Sequence changes in a nanobody against an Archaeoglobales YkgJ family protein

The surface covered by the starting nanobody (VHH) was a largely helical face of its target, a YkgJ family cysteine cluster protein from Archaeoglobales, where hydrophobic and charged side chains lay together. All structures and outcomes described here were computed, and none was confirmed by experiment.

Target sequence: MFKSKVQLENMAVEDRIRRAKKMLSQINPDKVKDDLKKLERAIEETWSYMKEIGVNEICKKCAEETGSCCKEWVEDEVDDVMIVMNMLMGVKMPEKRFKEGFCYFLSENGCILKVRPTICVNFLCDKITKTIGFENEKKLQEIAGRELELGFIVREKILKQLSFYFLERNSSKSYRLPSHSREKISST

Starting nanobody: QVQLQESGGGLVQPGGSLRLSCAASGRIGGINYMSWFRQAPGKEREFVATAFSSSGSTFYADSVQGRFTVSRDNAKNTVYLQMNSLKPEDTAVYYCAIENFYYGKRPKTYWGQGTQVTVSS

Predicted starting complex, target first:
């Protein structure tokens, strides 16, 4: 995930959604259609295994007692490219925050995203790990790892189609990034 | 903190081969992606290839598919790029990158300094 830190740090989630809607018009969905199908299947396998081993019930009870783990700061992990990936998979973006103090993408029925940030996909809290045991935890992480790899592939293919967008974004002046330092914009 | 050191670049004739290496030092997460990117003069940095830690699978840009092979040695935290059938359009500075996934934290990406590959007759 190679994205300008300056752009991410200063952009509100609603602005990222507006940018993603503009970016979507520059994407030829046929070039990523097969990869998106593979990714959607991997996402479904992650959710199916979570349901099989009881994670959904643990998280449901936890949310009723203590609120969701999807705190507001988590939305900062969802950049404009990830929003494009979700829209390509048929996810409708919310027009307003459902619950104050919580992630913009949290709904009454849980997270609306199909493609989720890495931290959301690979995070297992202590309540879950204590309940499901090590072997189920290990297998869940292997299954989720396939989802993350396919997400990387789709993202890179989308970024290739957005070369003009990336150039305009990186030609914006950044205090920390001299004119020959495009890698500084994208990382560390 | 992770530091990356690329090696293996040089001058080669069209049709030739080179093997790049990138050794990582410092703390490496259990899930990580080791990638190669390249930047030709006057162009944006572009993706070349990735070796995934979790599945052992690889992914290539269309322009290098079938000619380049990425591999990794997890014991040495080293990624390799075998470049065969080199073309003048492969001329670029090649950068190694590692994206580390830490449990419960944002992924972090580290970049090497780059190694020059020049393909000319």
């Amino acid at each position: 995930m190679f994205k300008s830190k300056v752009q991410l740090e200063n952009m509100a989630v609603e602005d990222r959604i507006r940018r993603a809607k503009k970016m979507l018009s520059q994407i030829n969905p046929d070039k990523v259609k097969d990869d998106l199908k593979k990714l959607e299947r991997a996402i479904e396998e992650t959710w199916s295994y979570m349901k099989e081993i009881g994670v959904n019930e643990i998280c449901k009870k936890c949310a009723e007692e203590t609120g969701s783990c999807c705190k507001e700061w988590v939305e900062d992990e969802v950049d404009d490219v990830m929003i494009v990936m979700n829209m390509l998979m048929g996810v409708k973006m919310p027009e307003k925050r459902f619950k104050e103090g919580f992630c913009y993408f949290l709904s009454e029925n849980g997270c609306i995203l199909k493609v989720r940030p890495t931290i959301c996909v690979n995070f297992l809290c202590d309540k879950i790990t204590k309940t499901i045991g090590f072997e189920n935890e290990k297998k869940l992480q292997e299954i989720a790892g396939r989802e993350l790899e396919l997400g990387f592939i789709v993202r890179e293919k989308i970024l290739k189609q957005l070369s003009f967008y990336f150039l305009e974004r990186n030609s914006s002046k950044s205090y920390r990034l001299p004119s020959h330092s495009r890698e500084k914009i994208s990382s560390t | 903190q992770v530091q990356l050191q690329e090696s293996g670049g040089g001058l080669v004739q069209p049709g030739g081969s080179l093997r790049l290496s990138c050794a990582a030092s410092g703390r490496i997460g259990g899930i990580n992606y080791m990638s190669w990117f390249r930047q030709a003069p006057g162009k944006e940095r572009e993706f070349v290839a990735t070796a995934f830690s979790s599945s052992g699978s690889t992914f290539y840009a269309d322009s290098v598919q079938g000619r380049f092979t990425v591999s990794r040695d997890n014991a040495k935290n080293t990624v390799y790029l075998q470049m065969n059938s080199l073309k003048p359009e492969d001329t670029a500075v090649y950068y190694c990158a590692i994206e580390n996934f830490y449990y419960g934290k944002r992924p972090k990406t580290y970049w090497g300094q780059g190694t020059q590959v020049t393909v000319s007759s």

Residues were numbered sequentially along each chain, without an antibody numbering scheme. Each nanobody mutant was made from, and compared with, the best design at that point, called the parent sequence.

The first change was F59Y in CDR2, where the phenylalanine lay against target F152, I153, E156 and K157. For predicted binding, it was detrimental. The nanobody shifted, and Y59 kept only target I153 and K157, possibly because the added hydroxyl was hard to accommodate in the original position.

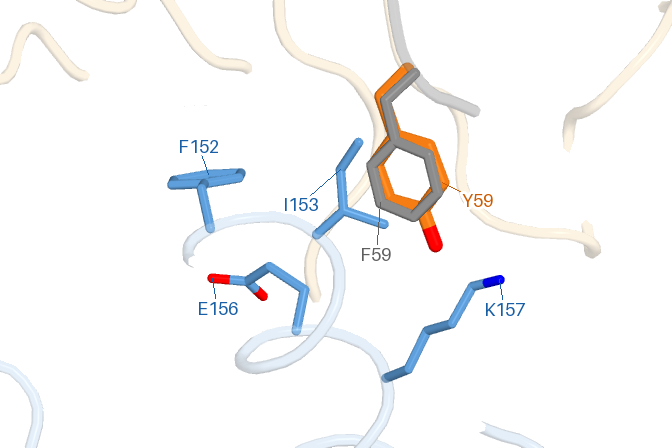
Binder change F59Y near target F152, I153, E156 and K157, with the old side chain gray, the new one orange and target residues blue. In every panel, a dashed line is a polar contact in that particular model; only those that persist from model to model count as bonds in the text.

Next, S57T was paired with Y110K. Binder S57 hydrogen-bonded to target E149, while Y110 in CDR3 had no stable partner. The outcome was a steep decline in predicted binding. The mutant could not be placed reliably on the target, leaving no contacts to show which change was responsible.

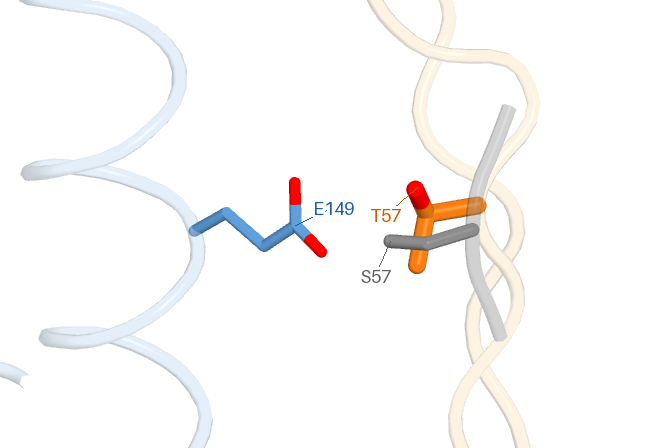
Binder change S57T beside target E149.

Y33S and P107G were evaluated together. In CDR1, Y33 hydrogen-bonded to the backbone of target E149 and rested against E149 and F152, while P107 in CDR3 touched target T118. The mutant was predicted to bind more loosely than the parent sequence. S33 only grazed target F152, G107 made no lasting contact, and binder Y103 and R106 lost their packing against target L124 and E77. Removing both rings probably cost contact surface and loop rigidity.

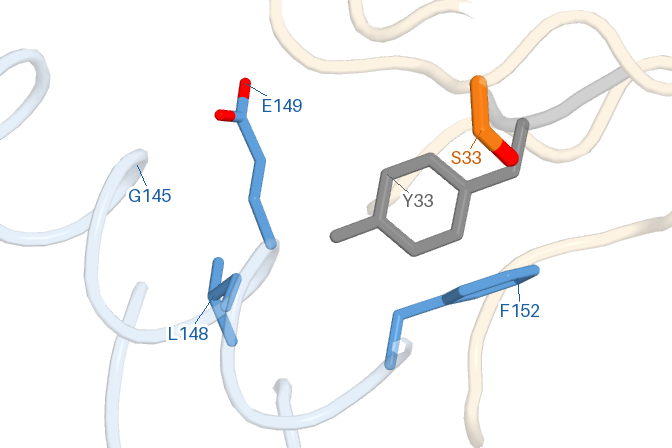
Binder change Y33S with target G145, L148, E149 and F152.

Y33W enlarged the same tyrosine, and R106K replaced a CDR3 arginine that formed a salt bridge with target E77. The pair was detrimental to modelled binding. W33 contacted target L148, E149 and F152 without the backbone hydrogen bond, and K106 had no consistent partner. The lost polar bonds may have outweighed contacts gained elsewhere as the nanobody moved.

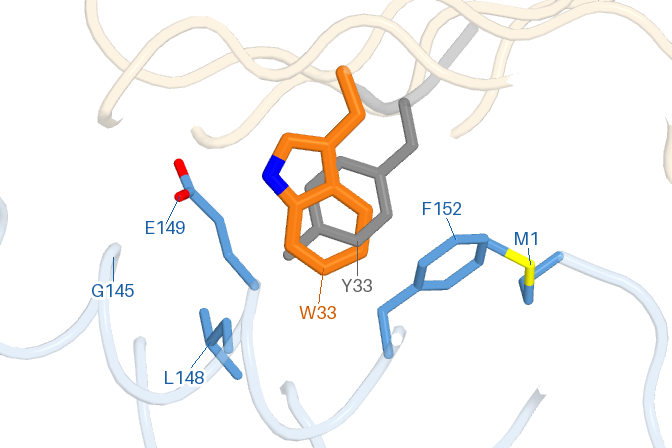
Binder change Y33W with target L148, E149 and F152.

F52Y added a hydroxyl to a CDR2 ring that sat against target E149, F152 and I153. Predicted binding fell sharply, and no dependable pose emerged. The ring may have occupied a site with little room for an extra polar group.

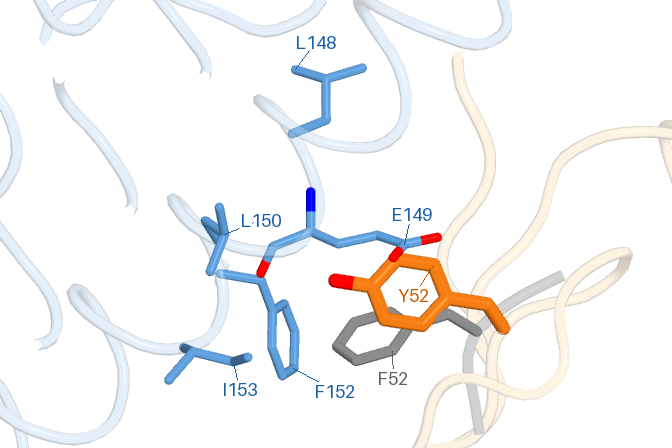
Binder change F52Y, laid onto the parent pose, with target E149, F152 and I153.

Another mutant combined S55D and F101L. Binder S55 hydrogen-bonded to target E149 through both backbone and side chain, and F101 in CDR3 touched target T118. The result was a far looser predicted binder, with no reliable placement. Repulsion between the new aspartate and target E149 was plausible, although loss of the aromatic ring could also have contributed.

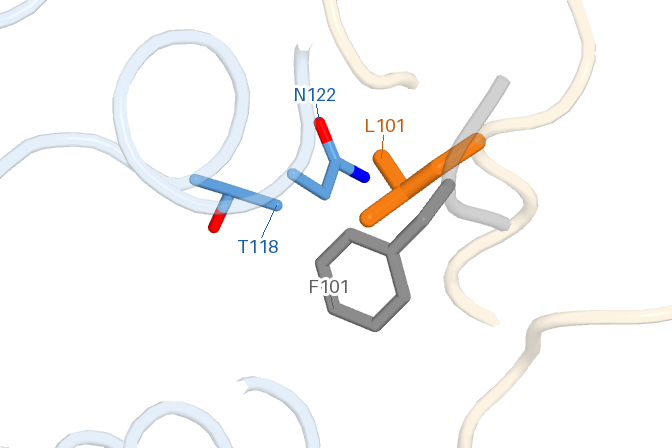
Binder change F101L, laid onto the parent pose, with target T118 and N122.

S54R replaced a CDR2 serine hydrogen-bonded to target E149, and T109E replaced a CDR3 threonine with no regular contact. For predicted binding, the combination was beneficial, and it became the parent sequence. R54 reached target Q141 and G145, hydrogen-bonding to the Q141 backbone, while E109 lay against target F2 and hydrogen-bonded to the backbone of K3. In the adjusted pose, binder E99 engaged target T118 in place of F101, and binder Y33 lost its bond to target E149. The longer side chains probably helped by widening the interface, but their contributions were not separated.

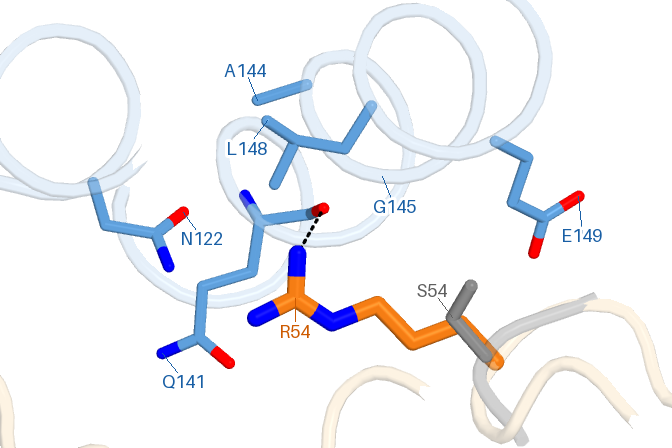
Binder change S54R with target Q141, G145 and E149.

The reversion R54S was then made with F101Y. It removed the arginine lying on target Q141 and G145, while binder F101 had only brushed target N122. Predicted binding declined. S54 regained its hydrogen bond to target E149 and Y101 met target T118, but binder R45 left target P178. This was consistent with a useful role for R54, though F101Y prevented a firm attribution.

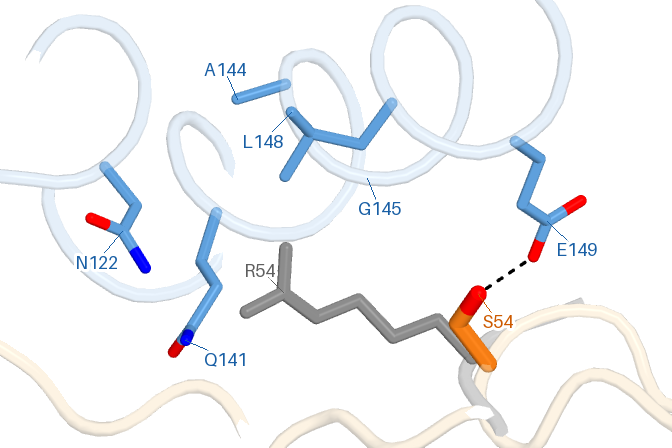
Binder change R54S with target Q141, G145 and E149.

I98M was evaluated alone, at a CDR3 position in marginal contact with target F2. The mutant was predicted to bind more tightly and became the parent sequence. M98 itself had no persistent target contact. The pose moved so that binder Y33 left target F2 and hydrogen-bonded to the backbones of L148 and E149, while binder E99 released target T118. The benefit was therefore probably indirect, perhaps arising from how CDR3 was seated.

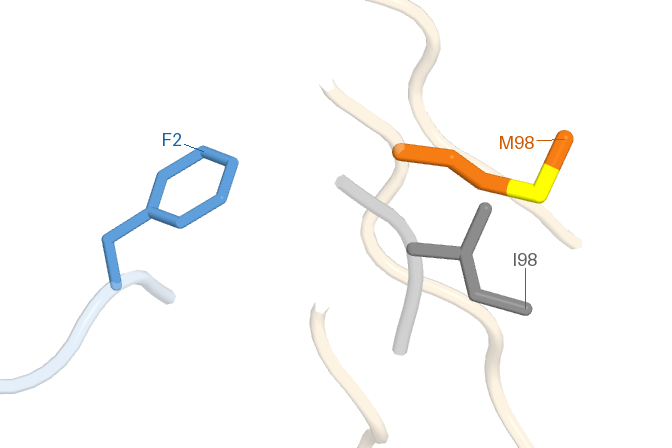
Binder change I98M near target F2.

F52L substituted a smaller aliphatic side chain for the ring against target E149, F152 and I153. It was strongly detrimental to predicted binding, and the pose became uncertain. Together with F52Y, this suggested that the site favored both the flat shape and the nonpolar edge of phenylalanine.

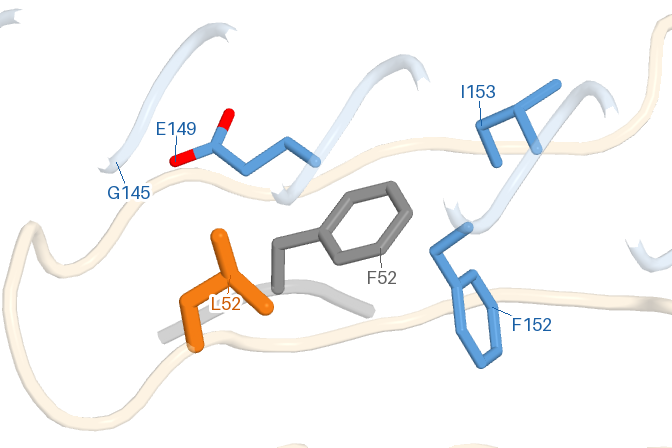
Binder change F52L with target G145, E149, F152 and I153.

Two changes were made in CDR3, M98V and Y103I. M98 had no stable target partner, whereas Y103 lay against target L124 and Q141. The outcome was a decline in modelled binding. V98 only skimmed target F2, I103 made glancing contacts around target L124 and E137, and binder Y33 lost its hydrogen bonds to the target backbone. Either shorter side chain may have unsettled the interface, despite new contacts elsewhere.

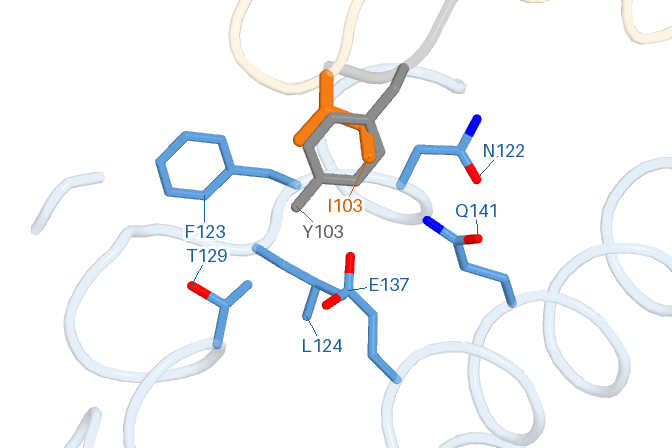
Binder change Y103I with target N122, F123, L124, E137 and Q141.

S57M and E109I altered a binder serine that now only grazed target E149 and a glutamate resting on target F2. The mutant was expected to bind much more loosely than the parent sequence. With no trustworthy pose, contacts offered no explanation; crowding at position 57 and loss of charge at 109 were both possible.

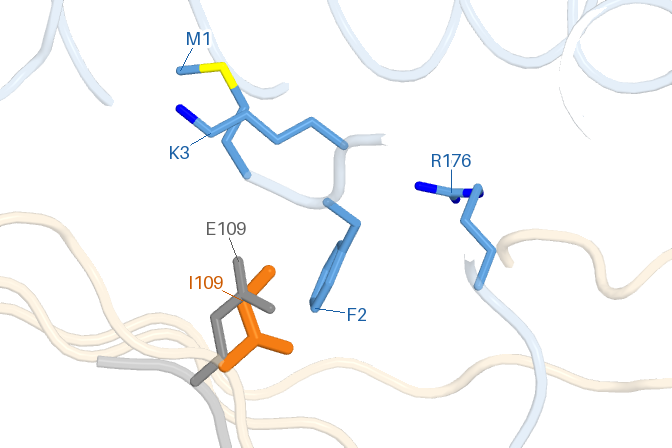
Binder change E109I with target M1, F2, K3 and R176.

G104K was combined with R106K in CDR3. G104 lightly touched target I119, N122 and F123, and R106 formed its salt bridge with target E77. The pair was beneficial for predicted binding and was carried into the parent sequence. K104 lay against target F123, formed a salt bridge with D126 and hydrogen-bonded to T129. Unlike in the Y33W mutant, K106 kept the bridge to target E77. Binder Y33 lost its bond to target L148, and binder Y103 left target Q141. The new polar contacts offered a likely explanation for the gain, although neither change was tested alone.

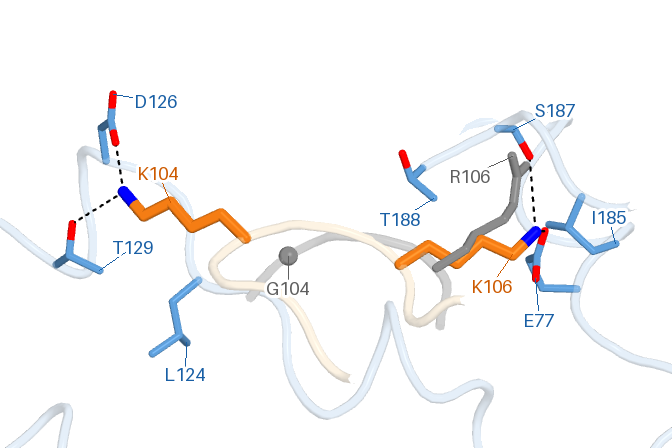
Binder changes R106K and G104K with target E77, L124, D126 and T129.

Y33L and F52Y were then made together. Both original rings contacted target E149 and F152, with Y33 also bonding to the E149 backbone and F52 reaching target I153. Predicted binding dropped steeply, and no reliable complex was obtained. F52Y had behaved similarly alone, so the cost of Y33L could not be judged.

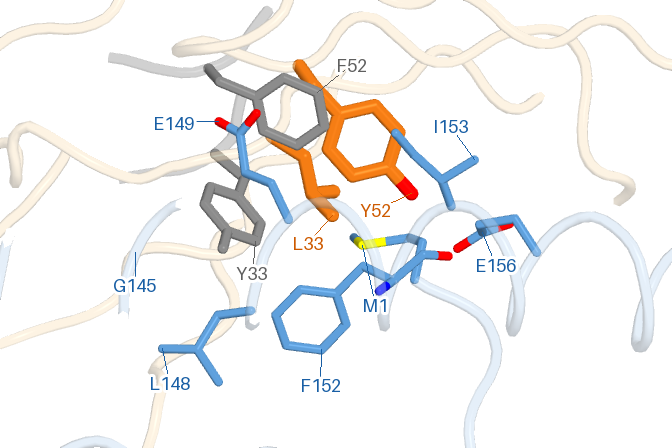
Binder changes F52Y and Y33L with target E149, F152 and I153.

Y33M, on its own, replaced the tyrosine that contacted target E149 and F152. The mutant was a much looser predicted binder than the parent sequence. M33 retained only target F152, and binder K104 lost its hydrogen bond to target T129 as the pose shifted. Hydrophobic contact alone apparently could not replace a ring bearing a hydroxyl.

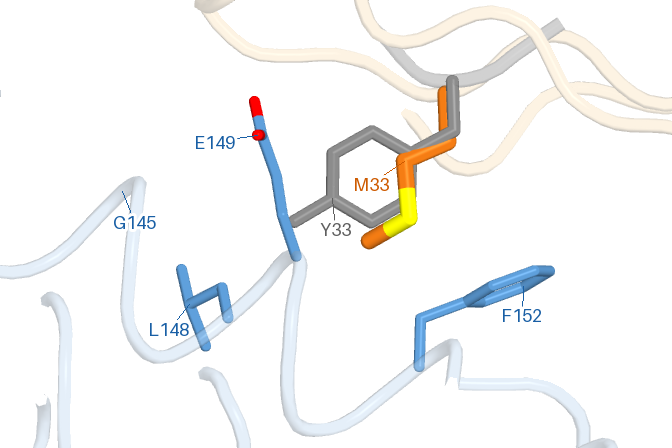
Binder change Y33M with target G145, L148, E149 and F152.

S57G and F59D altered CDR2, where S57 brushed target E149 and F59 lay across target I153, E156 and K157. For predicted binding, the pair was highly detrimental, leaving the pose unresolved. Aspartate probably sacrificed packing and brought a like charge near target E156, while glycine may have loosened the loop.

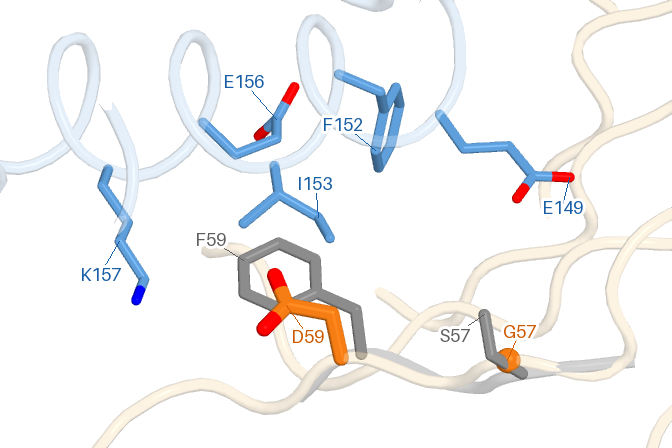
Binder changes F59D and S57G with target E149, I153, E156 and K157.

The best design overall carried S54R, I98M, G104K, R106K and T109E. It had a confidently modelled interface and was predicted to bind far better than the starting nanobody.

Final sequence: QVQLQESGGGLVQPGGSLRLSCAASGRIGGINYMSWFRQAPGKEREFVATAFSRSGSTFYADSVQGRFTVSRDNAKNTVYLQMNSLKPEDTAVYYCAMENFYYKKKPKEYWGQGTQVTVSS

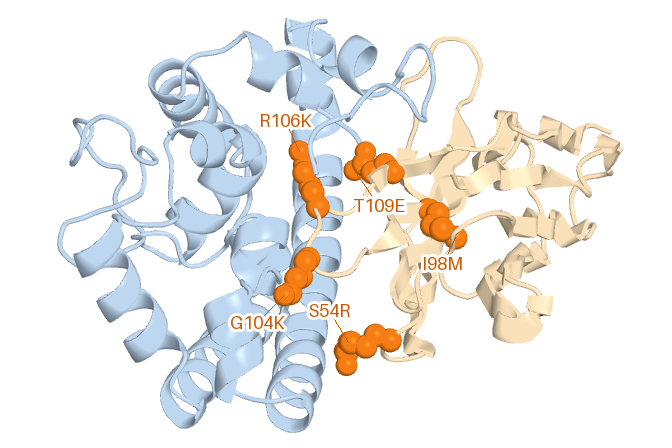
The final complex, with the target pale blue, the binder pale orange and side chains that differ from the start as orange spheres.

Overall, the predictions favored an aromatic core over target E149, F152 and I153: tyrosine at binder position 33, able to hydrogen-bond to the target backbone, and phenylalanines at 52 and 59. Binder S55 supplied a further hydrogen bond to target E149, and binder F101, Y103 and P107 held the neighboring surface. Around this core, long side chains of complementary charge were favored. In the final model, binder R54 paired with target E142 and E149, K104 with target D126, K106 with target E77, and E109 with target K5, while methionine at binder position 98 appeared to help indirectly. The predictions argued against replacing binder Y33 or F52 and against adding a hydroxyl at 59. Less certainly, because the evidence came from paired changes, they also disfavored aspartate at 55 or 59 near target glutamates, replacement of S57, and loss of the rings at 101, 103 and 107.